The target was a BadM/Rrf2 family transcriptional regulator from Actinomycetes: MHITARTDYALRAVLALAAADPATVTASALAAGEGMPLSFLKTILGELRGADLIVTQRGPERGYRLTRPATDISVGEVIRTVDGSLTDIRGEPAANASYEGTATHLRQVWMAADTAVQNIVDQVTLADVVTGNLPPHVRDLTG

The starting design was an 85-residue minibinder: ELRALVMVYDDGTGEVAALIDPNDDVDFPIPLTVDVDGDTATLTLNGRIAATVDLSEIEPTGDNDDVDDEDDPEYTTYEIPLTIQ

Predicted complex (target, then binder):
């Protein structure tokens, strides 16, 4: 699994919004709080807004907030929004890998690994990360 | 190859949002600047020209055109490969 810098910062942004909810957070405050240039953050916010994960609020309380409760948005959903694929084999999804001869079954190994990753990140909500109440199977792998 | 993520605003100014390495990683602060003059973007790294491109001849990588917010200036993004190491 390869998490790009863009995806890492996107996760940081939505976690900051989850922690502030129901209050909005301005782009400037997010950039300062997460230590990234405002211009880079704006490109990330644009992508997240285009995917309907965040919404802007206008007027005196301008800023960003999540479109759904933090309990309803998974880490996996955010990763797929920004990067698409969680695991690649030489730049291709595992399902597209092709092997012959003694390696003919290696594709199924990679698909199983990809499924294992999906099972972890799709079971962790933004709320779980903010509160630190991670699912037992996640804690057991790191414990 | 190194790539620059460049934002071009409706007023014709440009800004470097990131310098992206071959592993899709970024680092701050960004040692790269951009000057946009019409459709020509010139990127400079450490006082040397690192790329010059005609923005009308490359595909944008994104925009914020779906935003209906007067406080968030409209922009288009481009990824521009650099010609120096």
């Amino acid at each position: 699994m390869h998490i790009t810098a863009r995806t890492d910062y996107a996760l940081r942004a939505v976690l900051a919004l989850a922690a502030a909810d129901p209050a909005t957070v301005t782009a400037s405050a997010l950039a300062a709080g997460e230590g990234m240039p405002l211009s880079f953050l704006k490109t990330i916010l644009g992508e997240l807004r285009g995917a309907d994960l965040i919404v802007t609020q206008r007027g005196p309380e301008r800023g960003y907030r999540l479109t759904r409760p933090a309990t309803d948005i998974s880490v996996g959903e955010v990763i797929r929004t920004v990067d698409g694929s969680l695991t690649d084999i030489r730049g291709e999804p595992a399902a597209n890998a092709s092997y012959e001869g003694t390696a003919t079954h290696l594709r199924q190994v990679w698909m199983a690994a990809d499924t294992a990753v999906q099972n972890i990140v799709d079971q962790v909500t933004l709320a779980d990360v903010v509160t630190g109440n991670l699912p037992p199977h996640v804690r057991d792998l790191t414990g | 190859e190194l790539r620059a993520l460049v934002m071009v605003y409706d007023d014709g100014t440009g800004e470097v949002a990131a310098l992206i390495d071959p592993n899709d990683d970024v680092d701050f602060p960004i040692p790269l600047t951009v000057d946009v003059d019409g459709d020509t973007a010139t990127l400079t790294l450490n006082g040397r020209i690192a790329a010059t491109v005609d923005l009308s001849e490359i595909e944008p990588t994104g925009d914020n055109d779906d935003v209906d917010d007067e406080d968030d200036p409209e922009y288009t993004t481009y990824e521009i490969p650099l010609t120096i190491q």

The site centred on a helical stretch of the target bearing Ser39, Phe40, Lys42 and Thr43, which the binder covered with the strand residues Leu5, Met7, Glu15, Ala17, Ala18 and Tyr75. One binder loop, including Asp24, Val26 and Phe28, met the target's N-terminal region, Pro37 and Phe40. Another, rich in acidic residues, reached the target's Arg49 and Arg62. All structures and binding effects described here were computed predictions, not experimental measurements. Each variant was built on and compared with the best design so far, called the template.

The triple swap L5S/M7Q/V67Q was a predicted setback. In the template, Leu5 rested on the target's Thr43, Met7 lay across its Ser39, Lys42 and Thr43, and Val67 leaned on its Arg49. The variant could not be placed reliably on the target. All three swaps made a nonpolar side chain polar, so lost hydrophobic packing was a plausible cause, though no single swap could be blamed.

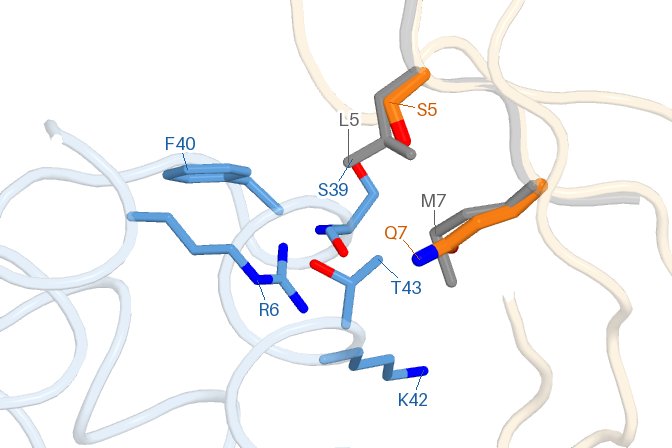
M7Q and L5S laid onto the template's pose, with old side chains in gray, new ones in orange and the target's Arg6, Ser39, Phe40, Lys42 and Thr43 in blue. Only one of the repeated predictions is pictured each time, with dashes for its possible hydrogen bonds; only those that persist from model to model count as bonds in the text.

Once M7L was introduced, the design became a tighter predicted binder. The shorter, branched leucine in the first strand kept contact with the target's Ser39 but gave up Lys42 and Thr43. Elsewhere, the binder's Asp68 gained packing against target Arg58 and its Asp69 a salt bridge to target Arg62, while its Asp24 and Val26 lost hold of target Ala5. The local contacts did not explain the gain, which may have come from a shift toward the arginines. M7L was carried forward.

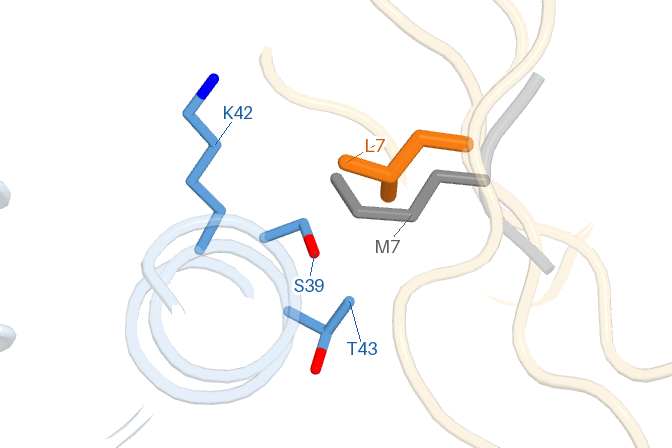
M7L beside the target's Ser39, Lys42 and Thr43.

With L5Y/A18Y applied, the template remained by far the better predicted binder. The binder's Leu5 had sat against target Thr43 and its Ala18 against target Phe40, and with tyrosines at both positions no dependable complex emerged. The rings may have been too bulky for the space between the binder's strands and the target helix.

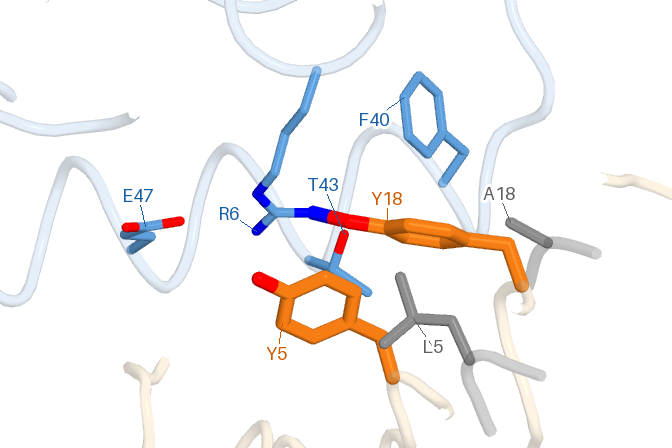
A18Y and L5Y with the target's Arg6, Phe40, Thr43 and Glu47.

The single swap T77V was a computed setback. Thr77, in the binder's seventh strand, had only grazed target Thr43, yet the valine variant had no well-defined binding position. Valine keeps the shape of threonine while replacing its hydroxyl with a methyl group, and so faint a contact did not account for the loss.

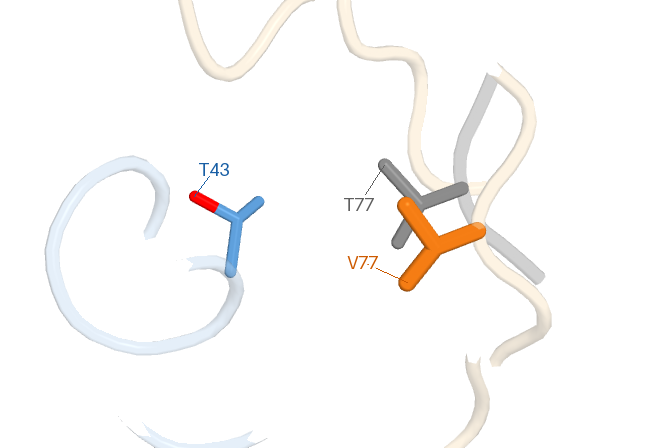
T77V next to the target's Thr43.

Once A17L/D69E was introduced, predicted binding became much weaker. The binder's Ala17 had fitted against target Ser39, and its Asp69 had formed a salt bridge with target Arg62. Neither new residue could be located with confidence. Because glutamate preserves the charge, crowding by leucine seemed the likelier cause, although the swaps were not separated.

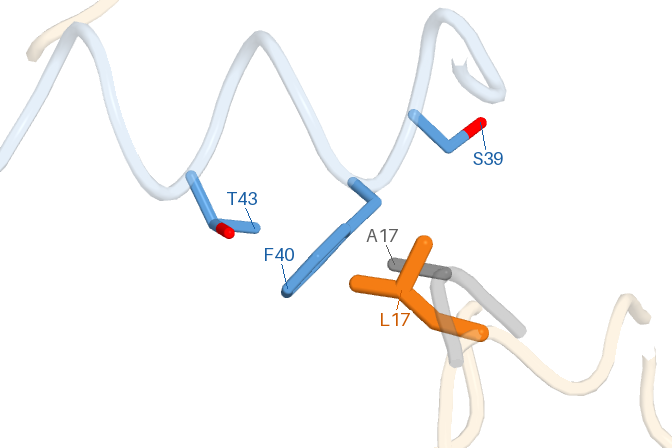
A17L with the target's Ser39, Phe40 and Thr43.

With D66E made alone, the template stayed the better binder in the prediction. Asp66, in the acidic loop, had both packed and paired its charge with target Arg49, whereas Glu66 scarcely reached that residue. The binder also lost the backbone hydrogen bond from Asp63 to target Arg49 and the packing of Val67 on target Arg49 and Thr56. In this template, the extra methylene apparently unsettled the loop despite the unchanged charge.

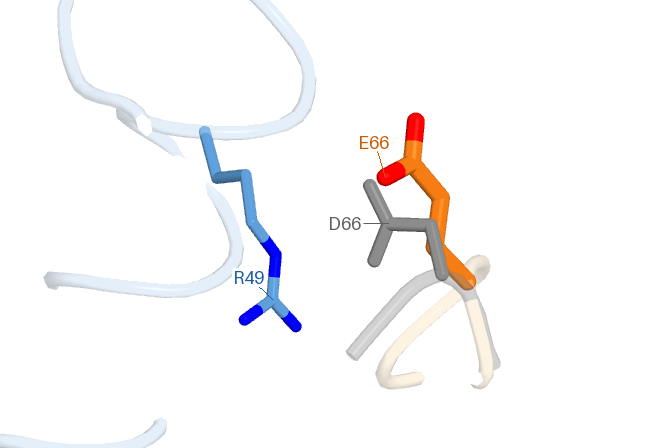
D66E beside the target's Arg49.

Y9E/D69R/D71F amounted to a large predicted setback. The binder's Tyr9 had lightly brushed target Lys42, while its Asp69 and Asp71 had both formed salt bridges with target Arg62. No reliable binding mode was found for the variant. Removing those carboxylates and setting a positive charge near Arg62 probably spoiled the electrostatic match, though Y9E may also have contributed.

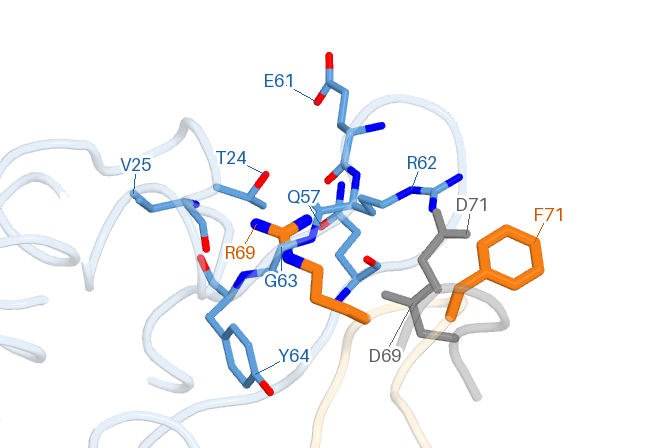
D71F and D69R laid onto the template's pose near the target's Gln57, Glu61, Arg62 and Tyr64.

After L5V/A17K/D68P, the design was modelled as a far weaker binder. Leu5 and Ala17 had contacted the target's Thr43 and Ser39 respectively, and Asp68 had lain against its Arg58 in a salt bridge. The variant's placement was uncertain. A shorter valine, a long lysine in alanine's space, or a proline that removed a charge and constrained the loop could each have been responsible.

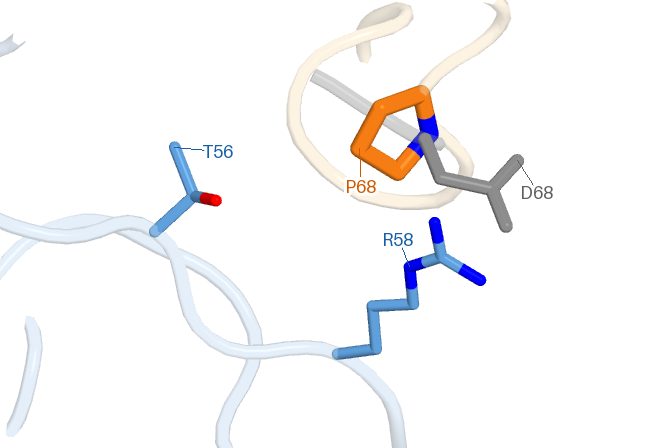
D68P with the target's Thr56 and Arg58.

L5S/Y9H/Y75A left the template far ahead in predicted binding. The binder's Tyr75 had packed against target Lys42 and hydrogen-bonded to its backbone, neither of which an alanine side chain was likely to reproduce. Binder Leu5 had covered target Thr43, and binder Tyr9 had just reached Lys42. The variant had no convincing bound arrangement, perhaps because the smaller side chains left too little surface against the helix.

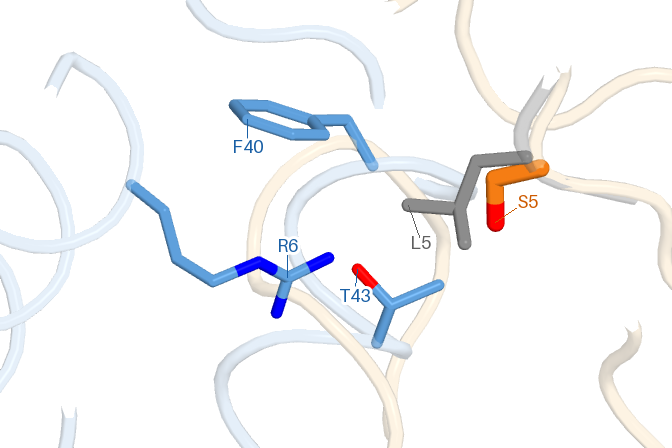
L5S laid onto the template's pose with the target's Arg6, Phe40 and Thr43.

The computed result for A17L/D24I was a large setback. Ala17 had packed against the target's Ser39, while Asp24 made only glancing contact with its Thr4 and Ala5, and the new complex could not be modelled with confidence. Every variant that enlarged Ala17 fared badly, which suggested a tight space, although that swap always had company.

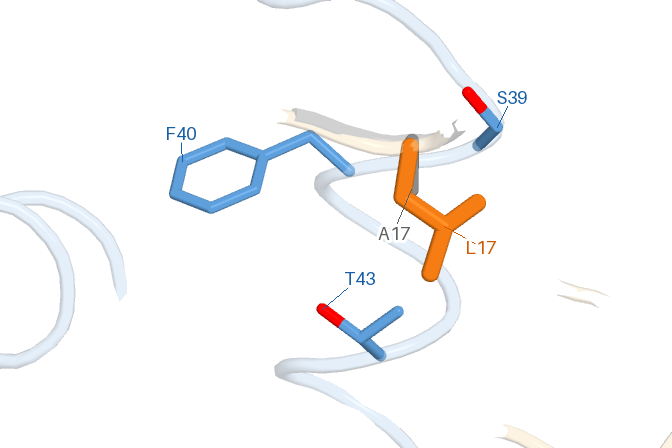
A17L laid onto the template's pose beside the target's Ser39, Phe40 and Thr43.

Once F28Y was introduced, the design became a weaker predicted binder. The ring of Phe28 had rested on the target's Pro37 and Phe40, and the tyrosine variant lacked a trustworthy position. The only addition was a hydroxyl, so this nonpolar patch probably offered it too little room or no hydrogen-bond partner.

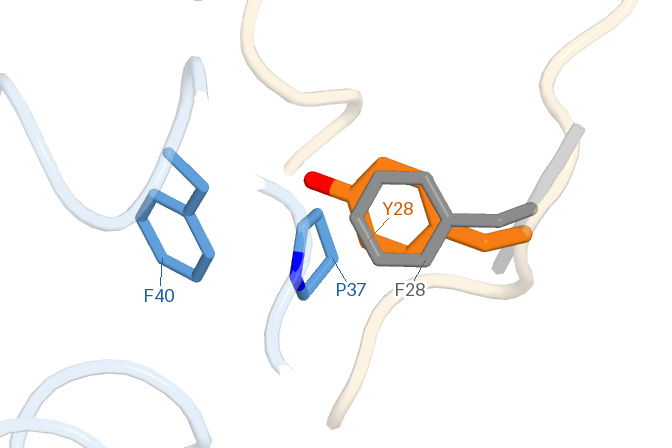
F28Y with the target's Pro37 and Phe40.

With A18Q/D66E applied, the template was expected to bind much better than the variant. The binder's Ala18 had touched target Phe40 and its Asp66 had paired with target Arg49, but no firm contacts could be assigned afterward. The loss exceeded that of D66E alone, suggesting that a longer, polar glutamine was poorly suited to the space beside Phe40.

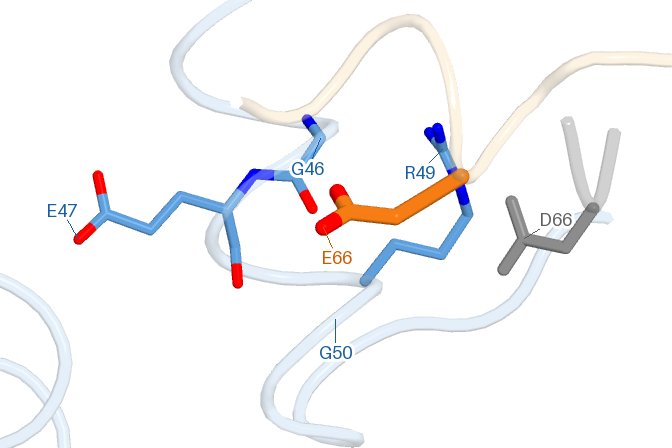
D66E laid onto the template's pose with the target's Gly46, Glu47, Arg49 and Gly50.

T61W/G62A/D66E amounted to a large predicted improvement. Thr61 and Gly62, in the binder's sixth strand, had made no lasting contact with the target. Trp61 now lay against target Arg6, and Ala62 against target Gly46 and Glu47, where glycine leaves room for a methyl group. Glu66 kept the salt bridge to target Arg49 and added packing and a backbone hydrogen bond to target Thr56. The binder's Leu7 and Tyr9 also engaged target Lys42 and its Asn64 hydrogen-bonded to Arg49, while its Asp63 and Val67 lost the same contacts as with D66E alone.

Since D66E had been unfavourable by itself, the gain probably depended on one or both strand swaps, which added buried surface and may have positioned the loop to suit glutamate. All three swaps entered the template.

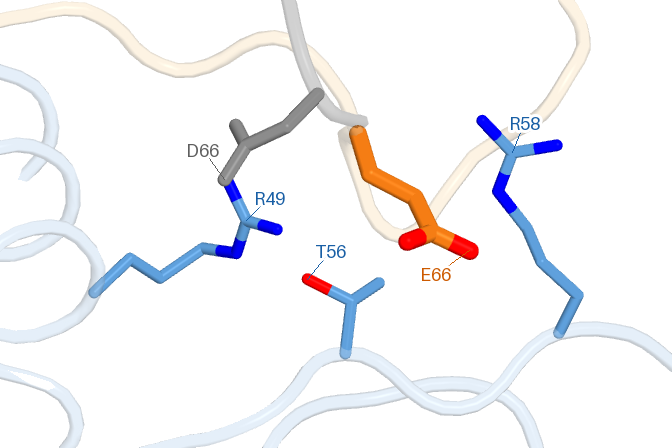
D66E with the target's Arg49, Thr56 and Arg58.

Once D63S/T77V was introduced, predicted binding became tighter. Ser63 only skimmed the target's Gly46, as Asp63 had, and Val77 packed against its Thr43, as Thr77 did in this template, so the contacts left the gain unexplained. T77V had been unfavourable when position 77 hardly reached Thr43. Closer packing may now have suited a nonpolar group, or removing a charge beside the acidic loop may have supplied the benefit. Both swaps were kept.

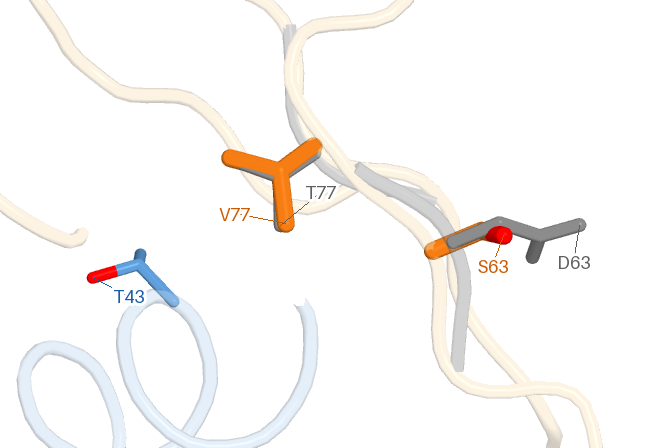
T77V and D63S, shown with the target's Thr43.

L7N/D68N left the template the better predicted binder. Leu7 had packed against the target's Ser39 and Lys42, whereas Asn7 hydrogen-bonded to the Ser39 backbone. In this template, Asp68 had formed a salt bridge with target Arg62, hydrogen bonds with target Ala27 and Tyr64, and packing with target Gly63 and Tyr64. Neutral Asn68 still touched Arg62 and hydrogen-bonded to target Thr56 and the Gly63 backbone, but the salt bridge was gone, and the binder's Glu66, Asp69 and Glu70 also lost contacts. The new hydrogen bonds apparently did not repay the lost charge pairing and packing.

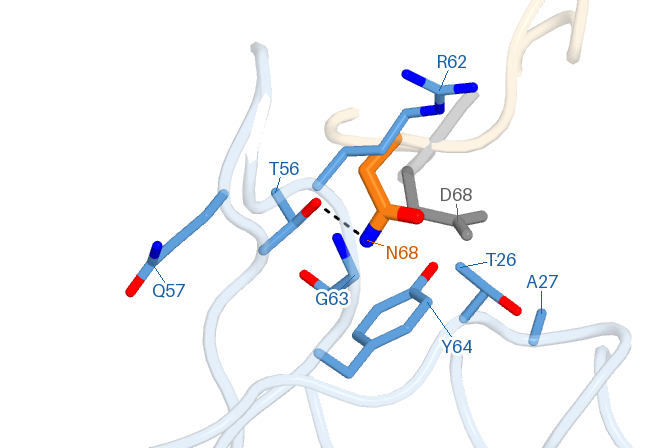
D68N among the target's Ala27, Thr56, Arg62, Gly63 and Tyr64.

The modelled result for V16T/N23D/F28L was a large setback. Binder positions 16 and 23 stayed in marginal contact with target Ser39 and His2 respectively, and Leu28 sat on target Pro37 and Phe40 as phenylalanine had. However, the binder's Glu15 came away from Ser39 and its Asp24 from target Thr4. Leucine may have filled the patch less well than a flat ring, but these modest changes did not clearly explain so large a loss.

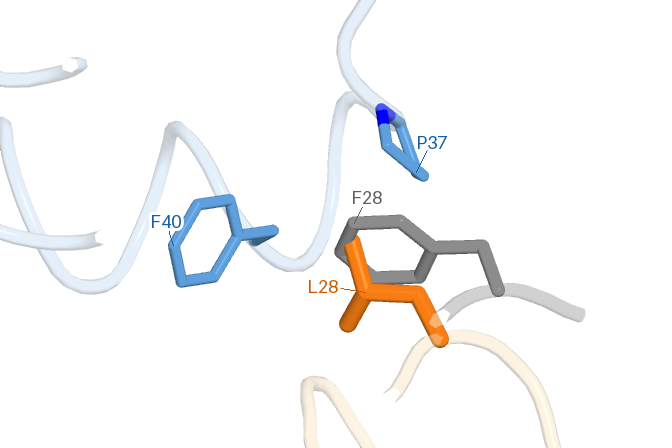
F28L beside the target's Pro37 and Phe40.

After L7Y/E15T/A62D, the design became a much weaker predicted binder. Leu7 and Glu15 had both met the target's Ser39, Leu7 had also met its Lys42, and Ala62 had fitted against its Gly46 and Glu47. The variant could not be positioned reliably. Aspartate near Glu47 could have caused repulsion, tyrosine could have crowded the helix, and threonine could have fallen short of Ser39, but none was tested alone.

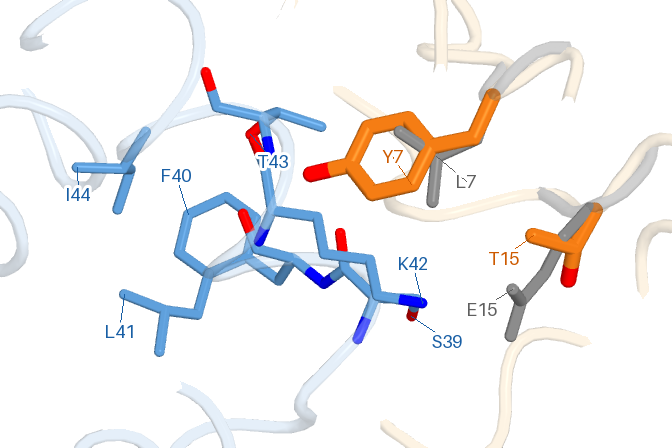
L7Y and E15T laid onto the template's pose along the target's Ser39 to Ile44.

The best design overall carried M7L/T61W/G62A/D63S/D66E/T77V, had a confidently modelled interface and was predicted to bind far better than the start: ELRALVLVYDDGTGEVAALIDPNDDVDFPIPLTVDVDGDTATLTLNGRIAATVDLSEIEPWASNDEVDDEDDPEYTVYEIPLTIQ

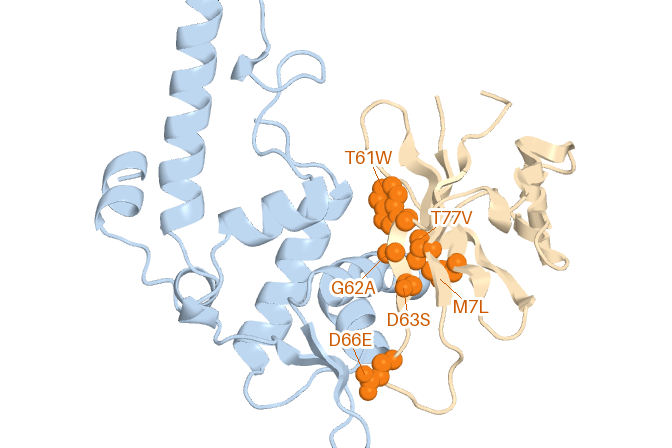
The whole final complex, with the target in pale blue, the binder in pale orange and side chains that differ from the start as orange spheres.

Against the target helix from Ser39 to Thr43, the predictions favoured a close-fitting, largely nonpolar binder face of Leu5, Leu7, Ala17 and Ala18, with the binder's Tyr9 and Tyr75 hydrogen-bonding to target Lys42. On the target's Pro37 and Phe40, they preferred phenylalanine to tyrosine at binder position 28. The largest predicted gain came with a large aromatic residue at position 61, against target Arg6, and a small nonpolar one at 62, against target Gly46 and Glu47, introduced together with Glu66.

Opposite the target's arginines, the predictions favoured an acidic loop. In the final model, the binder's Asp65 paired with target Arg49 and its Asp68 and Asp69 with target Arg62, while the backbone at Glu66 and Val67 hydrogen-bonded to target Thr56 and Arg58. The changes to avoid, inferred mostly from combined swaps, were larger residues at 17 and 18, polar or aromatic replacements at 5 and 7, an acid at 62, removal of the ring at 28 or 75, and loss of negative charge near target Arg62. Glu66 and Val77 each weakened predicted binding alone and appeared in improved designs only alongside changes in the sixth strand, so their value seemed to depend on that setting.